Our target is a DUF7683 domain-containing protein from Streptomyces, possibly just one domain of a longer chain.

Here is its sequence: MMMVNRKIYAFSKEDESFVNEIQVPEVSPQVLADVLQVNVENVDYVHDIGPAQALFLERLTGQSLDLTRFDYQLTTLGDDDPEAG

The site we will look at spans several strands and their neighboring loops, and it mixes aromatic, aliphatic and acidic side chains. The binder is a nanobody of 118 residues.

We start from this sequence: QVQLVESGGGLVQAGGSLRLSCAASGSTKRVPYMGWYRQAPGKERELVAAIDLFVGDTYYADSVKGRFTISRDNAKNTVYLQMNSLKPEDTAVYYCAAYSLRYDQWYWGQGTQVTVSS

Predicted starting complex, target first:
Amino acid sequence: MMMVNRKIYAFSKEDESFVNEIQVPEVSPQVLADVLQVNVENVDYVHDIGPAQALFLERLTGQSLDLTRFDYQLTTLGDDDPEAG
Amino acid sequence: QVQLVESGGGLVQAGGSLRLSCAASGSTKRVPYMGWYRQAPGKERELVAAIDLFVGDTYYADSVKGRFTISRDNAKNTVYLQMNSLKPEDTAVYYCAAYSLRYDQWYWGQGTQVTVSS
């Protein structure tokens, strides 16, 4: 079983500077795939968080997301995150 | 795009130390992860150490824990690998890698040779 760590990174829309990071609790990959509207094979890619995703992710994390001021990206890190490009 | 340049490799006696550097340039604002992988002849490339550049979390392969330390100088967009207590089995080409959220893609340097003689 691959261990994963999911985080949401926030960047200022004004200057793209890093604002903060939100830890995402463990969640079923299929549930996350449904929220992201992707196949489950693709949930570990980087995903931009829009208004529809934000509703679920705010409840899951307990953190407010301000999409008017910040860009948010969901990321996944495995123990040995791999690919030569 | 992101460009990575490694330096600091070389020949060293077992028990010795080396410090590798990796300078990142280009579109580096949304690069949360940088790290070091290594590949010995006839073997698969393996993770050595990685760092989250925004939060500072570090990750190490079990084979290097306690001997290697990864660190970052944010002002220089540079990541370092301090390698202590080197062993012949650490001999490999060491590659710097960076992950860009902007491009959802890993970028790799050309590698630097580390050779540990007994």

Numbering runs sequentially along each chain, with no antibody scheme. None of these binders has been made or tested, so every structure and outcome is a prediction. The starting design has no reliable pose on the target, and for now it is the best design so far.

We begin in the binder's CDR3 with R102K/D104W. Predicted engagement of the target persists essentially unchanged. One mutation keeps a positive charge, and the other trades an acid for a large aromatic ring. Neither design settles into a dependable pose, so there are no contacts to interpret, and we keep the starting sequence.

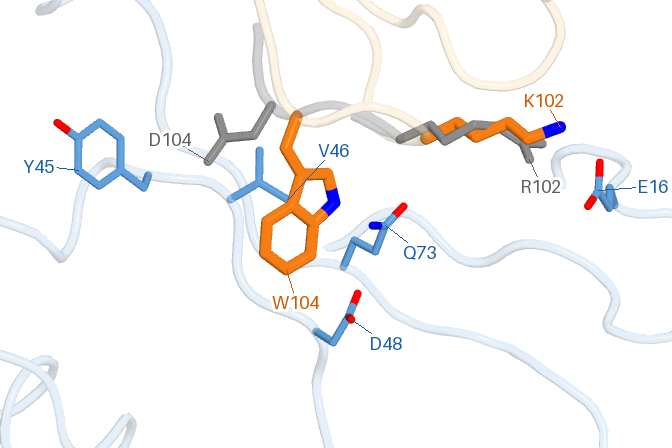
R102K/D104W near target E16, Y45, V46 and Q73, with old side chains gray, new ones orange and target residues blue. These views use one predicted model apiece and draw its polar contacts as dashes; the discussion ignores those that don't recur across predictions.

Next is D52I/R102T, in CDR2 and CDR3. Predicted binding is worse than that of the best design so far. The pair removes a negative and a positive charge, but with the placement still uncertain, contacts cannot tell us why it suffers. We drop it.

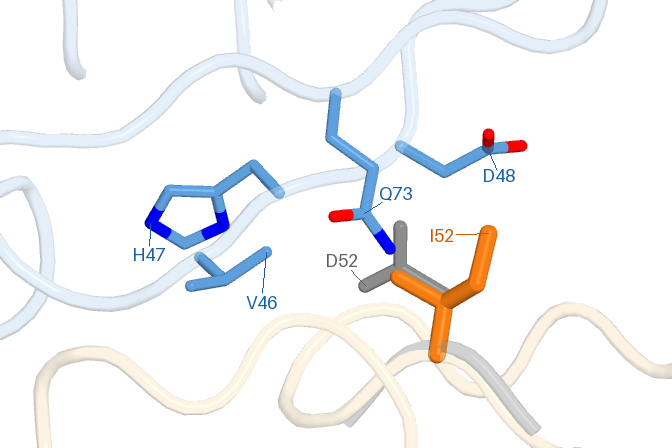
D52I near target V46, H47, D48 and Q73, with the old binder laid onto the new pose.

For D52N/L101M, the predicted call is better. A credible pose appears. In CDR2, N52 hydrogen-bonds to target Y9 and E21, while in CDR3, M101 lies against target Y9, F11, Q73 and T75. An amide can donate a hydrogen bond to glutamate where aspartate would be repelled, and flexible methionine can follow an uneven strand surface. Either could explain the gain, and we carry both forward.

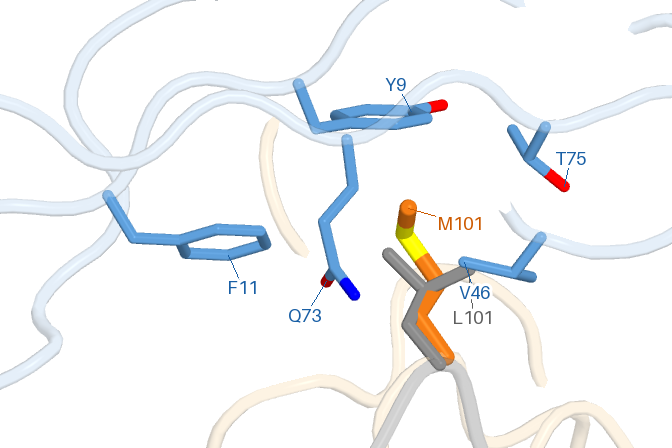
L101M with target Y9, F11, V46, Q73 and T75.

Now take M101V alone. Predicted engagement wanes sharply. The methionine rested on target Y9, F11, Q73 and T75, and with valine the pose is no longer trustworthy. Both are hydrophobic, so the likely issue is shape: valine is short and branches next to the backbone. Methionine stays.

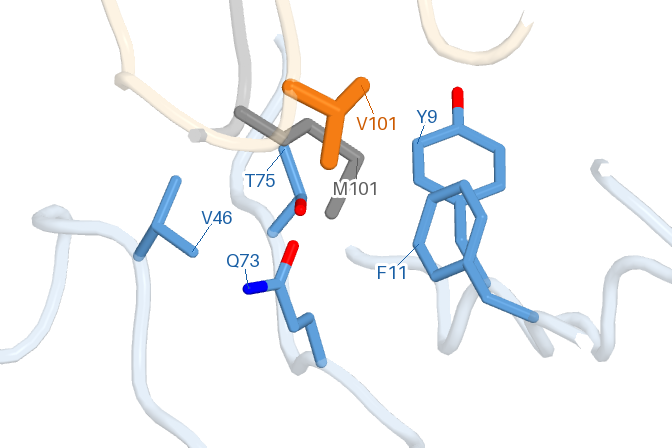
M101V with target Y9, F11, V46, Q73 and T75.

After R30S/D104E, modelled binding is far worse than that of the best design so far. In CDR1, R30 formed salt bridges with target E16 and D71, hydrogen-bonded to Q73 and leaned on F11 and E16. Serine has neither that reach nor that charge. Binder D104 touched target Y45 and V46 and hydrogen-bonded to the V46 backbone, an arrangement that a longer glutamate might upset. The pose dissolves, we cannot divide the blame, and neither mutation is kept.

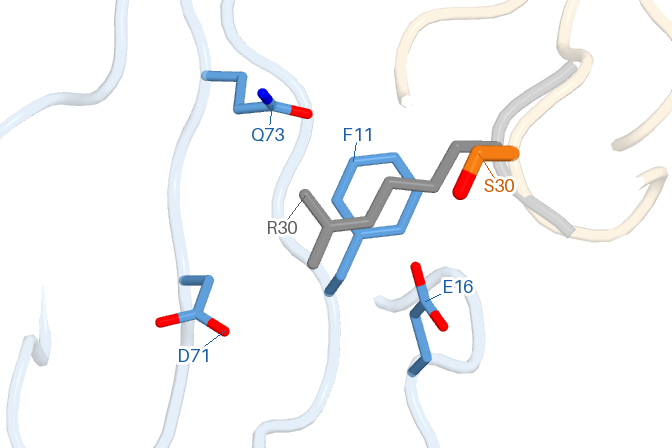
R30S with target F11, E16, D71 and Q73, the variant laid onto the earlier design's pose.

For M101N/D104E, the computed call is far worse. Again there is no reliable placement. A short, polar asparagine seems a poor substitute for methionine against the target's Y9 and F11 rings. The glutamate may also disturb the backbone bond to target V46, though we have not seen it alone. We discard the pair.

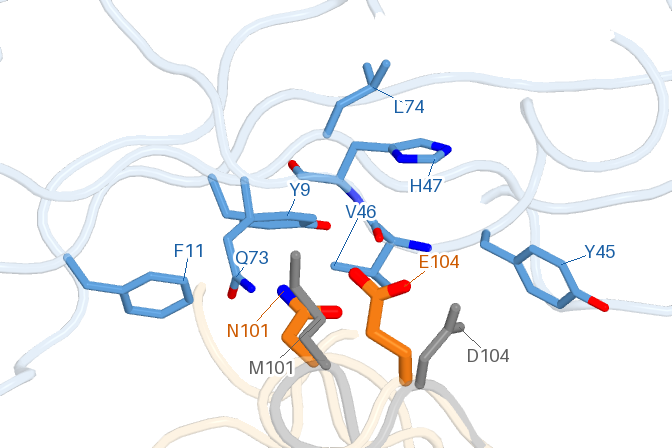
M101N/D104E with target Y9, F11, Y45, V46 and Q73, the variant laid onto the earlier design's pose.

With Y33E/D104N, predicted engagement wanes. Y33, in CDR1, hydrogen-bonded to target Y9 and rested on L77. Glutamate gives up that ring and brings negative charge toward an acidic target, while asparagine at 104 keeps the size of aspartate without its charge. The new pose is too uncertain to show which matters, and we keep neither.

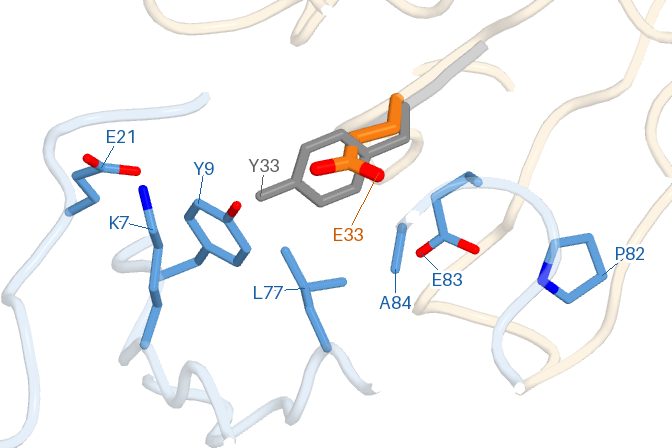
Y33E with target Y9, E21, L77, P82 and E83.

Binding after F54W/D104W is expected to be far worse than that of the best design so far. F54, in CDR2, sat among the target's aromatic Y9, F11 and F18. Tryptophan may be too large there, or at 104, where a small side chain bonded to the target's backbone. No convincing pose survives, so crowding remains a guess, and the variant is set aside.

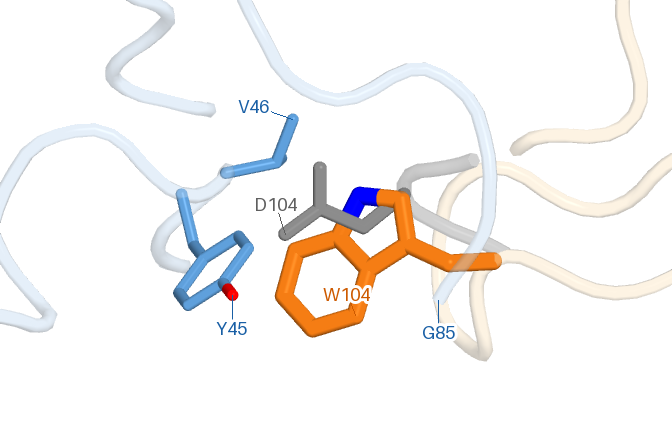
D104W with target Y45, V46 and G85.

For Y99F/D104N, both in CDR3, the predicted call is better. Position 99 loses its hydroxyl and its hydrogen bond to target T75, and the ring now packs against V46. N104 no longer touches target Y45, but it keeps the contact with V46 and the bond to its backbone. Binder M101 also reaches V46, and Y33 packs against target Y9, although binder D57 comes near the like-charged target E83. Closer, uncharged packing around V46 plausibly explains the gain. Both mutations go forward, with the credit shared.

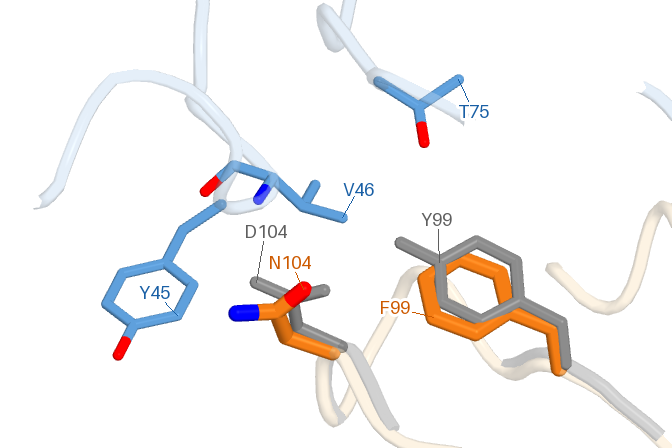
Y99F/D104N with target Y45, V46 and T75.

In the F99L/R102K variant, modelled engagement wanes. Leucine still touches target V46, but lysine holds no lasting contact where R102 had a salt bridge with target E16. Binder Y33 also loses target E83, and binder L47 and A50 lose P82. Arginine's longer reach may matter, or the smaller leucine may let the binder shift. We keep F99 and R102.

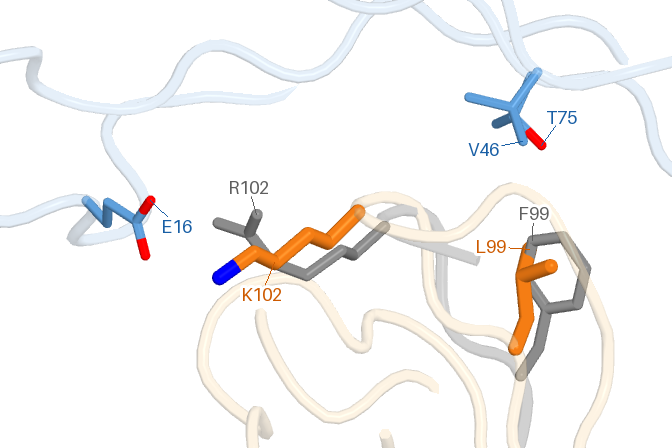
F99L/R102K with target E16, V46 and T75.

Predicted binding after P32L, in CDR1, is better than that of the best design so far. Leucine packs against target Y9, as proline did. Framework L47 gains contact with target D81, while binder K29 loses its bond to the target's D15 backbone and Y33 lets go of target Y9. That balance does not obviously explain the gain. Perhaps leucine covers the ring better, or the loop relaxes without proline. This single mutation is carried forward.

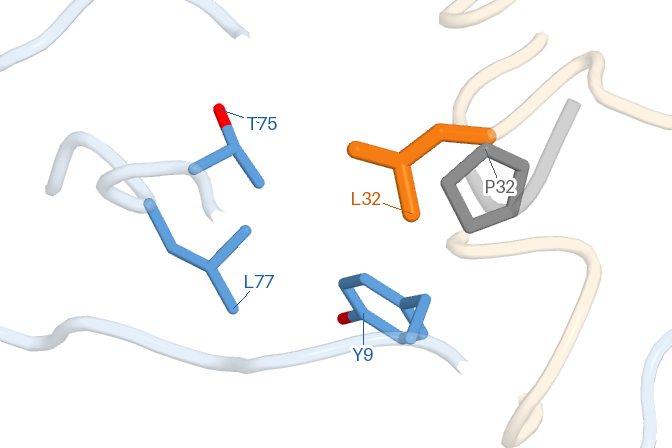
P32L with target Y9, T75 and L77.

For F54N, the computed call is far worse. The phenylalanine nestled against target Y9, F11 and F18, and with asparagine the model cannot place the binder with confidence. Since nothing else changes, we can infer that this aromatic cluster needs a nonpolar partner with more surface than a small amide offers. F54 stays.

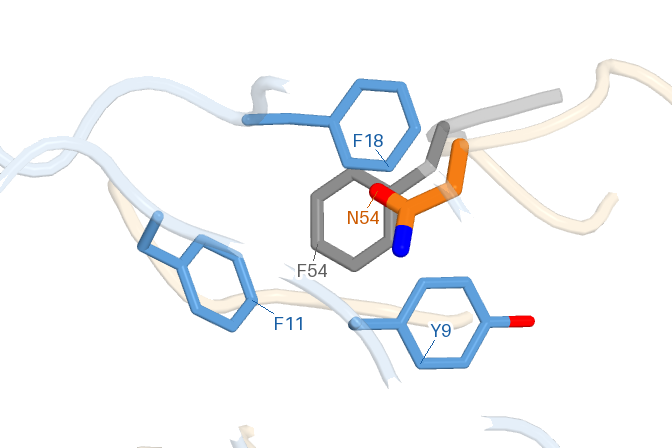
F54N with target Y9, F11 and F18, the variant laid onto the earlier design's pose.

With D57G/Y59L, in CDR2, predicted engagement wanes. Neither original residue had a lasting contact. Now glycine grazes target P82 and E83, and leucine lies on D80, D81 and P82. So added contacts need not help. Glycine may loosen the loop, and leucine offers little to acidic neighbors, but the cause is unresolved and we drop both.

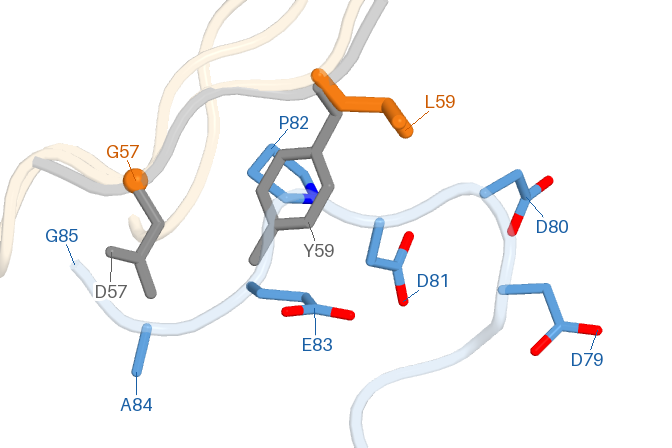
D57G/Y59L with the target stretch from D79 to G85.

After Y33E/Y59L, modelled binding is on par with that of the best design so far. Position 33 gives up packing on target L77 and puts its new charge near D80, which L59 only brushes. Binder L47 loses target D81, but binder Y37 gains a bond to the D80 backbone and W108 meets target P82. These changes may cancel, which suggests that Y33 is not indispensable. Without a gain, we keep the design we had.

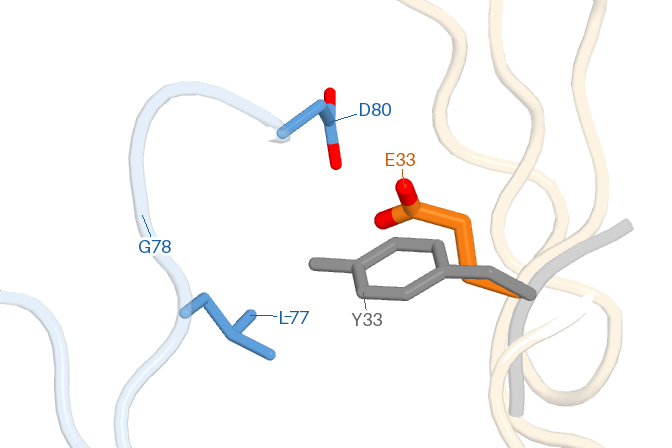
Y33E with target L77, G78 and D80.

For R30W/M101S, the predicted call is far worse. Tryptophan cannot reproduce the arginine's salt bridges to target E16 and D71. Serine is presumably too small to cover target Y9, V46, Q73 and T75 as methionine did. Either loss could account for the absence of a reliable pose, and we retain R30 and M101.

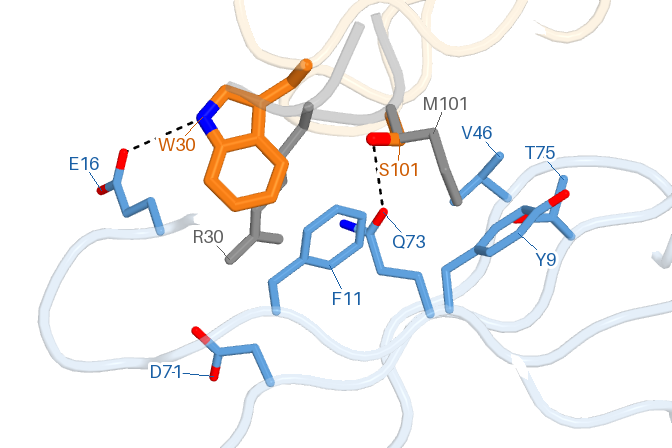
R30W/M101S with target Y9, F11, E16, V46, D71, Q73 and T75.

In the Y33I/M101V variant, computed engagement wanes sharply. Here we do have a pose to inspect. Valine keeps the backbone hydrogen bond to target Q73 and touches F11, V46 and Q73, but it misses Y9 and T75. I33 meets target P82 instead of L77. Binder R30 also loses its salt bridge and packing with target E16, and L47 loses D81. This fits the idea that position 101 needs reach, though I33 may contribute. We take neither mutation.

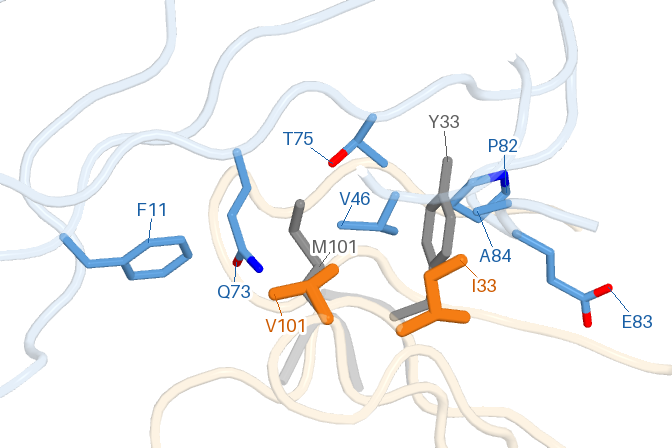
Y33I/M101V with target F11, V46, Q73, T75 and P82.

Binding after Y33N/M101V is predicted to be far worse than that of the best design so far. The residues that covered target L77 and the strand surface around Y9 and T75 both shrink, and the pose becomes unreliable. Valine is the stronger suspect, since it was damaging on its own. This variant is also dropped.

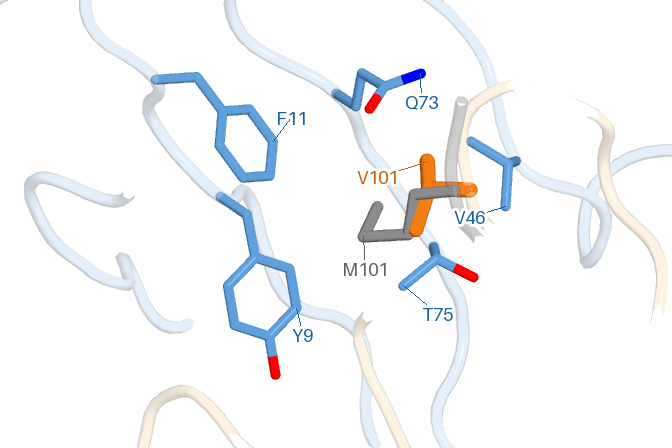
M101V with target Y9, F11, V46, Q73 and T75, the variant laid onto the earlier design's pose.

That leaves P32L/D52N/Y99F/L101M/D104N as the overall best. It is predicted to bind far better than the starting design, with moderate confidence in the modelled interface.

Its sequence is: QVQLVESGGGLVQAGGSLRLSCAASGSTKRVLYMGWYRQAPGKERELVAAINLFVGDTYYADSVKGRFTISRDNAKNTVYLQMNSLKPEDTAVYYCAAFSMRYNQWYWGQGTQVTVSS

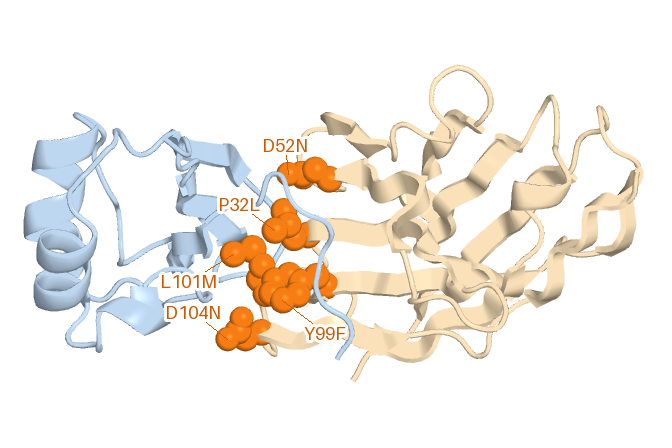
The whole final complex, with the target pale blue, the binder pale orange and side chains that differ from the start as orange spheres.

So what does this target want? The predictions favor nonpolar cover for its strands: phenylalanine at binder position 54 against Y9, F11 and F18, leucine at 32 against Y9, and a long, flexible methionine at 101 across Y9, V46, Q73 and T75. Single mutations support each of these choices.

Around that core, they favor arginine at binder position 30 for target E16 and D71, and arginine at 102 for E16. They favor small, neutral hydrogen-bonding side chains, with N52 facing target Y9 and N104 facing the V46 backbone, and a phenylalanine at 99 to pack against V46. These preferences come from paired mutations, so they are less certain. The binder's contacts with the target's acidic tail seem more negotiable, and adding to them brings no predicted gain.

The predictions argue against short or polar residues at 101 and a small polar residue at 54. More tentatively, they argue against giving up either arginine, or putting a bulkier side chain at 54 or 104.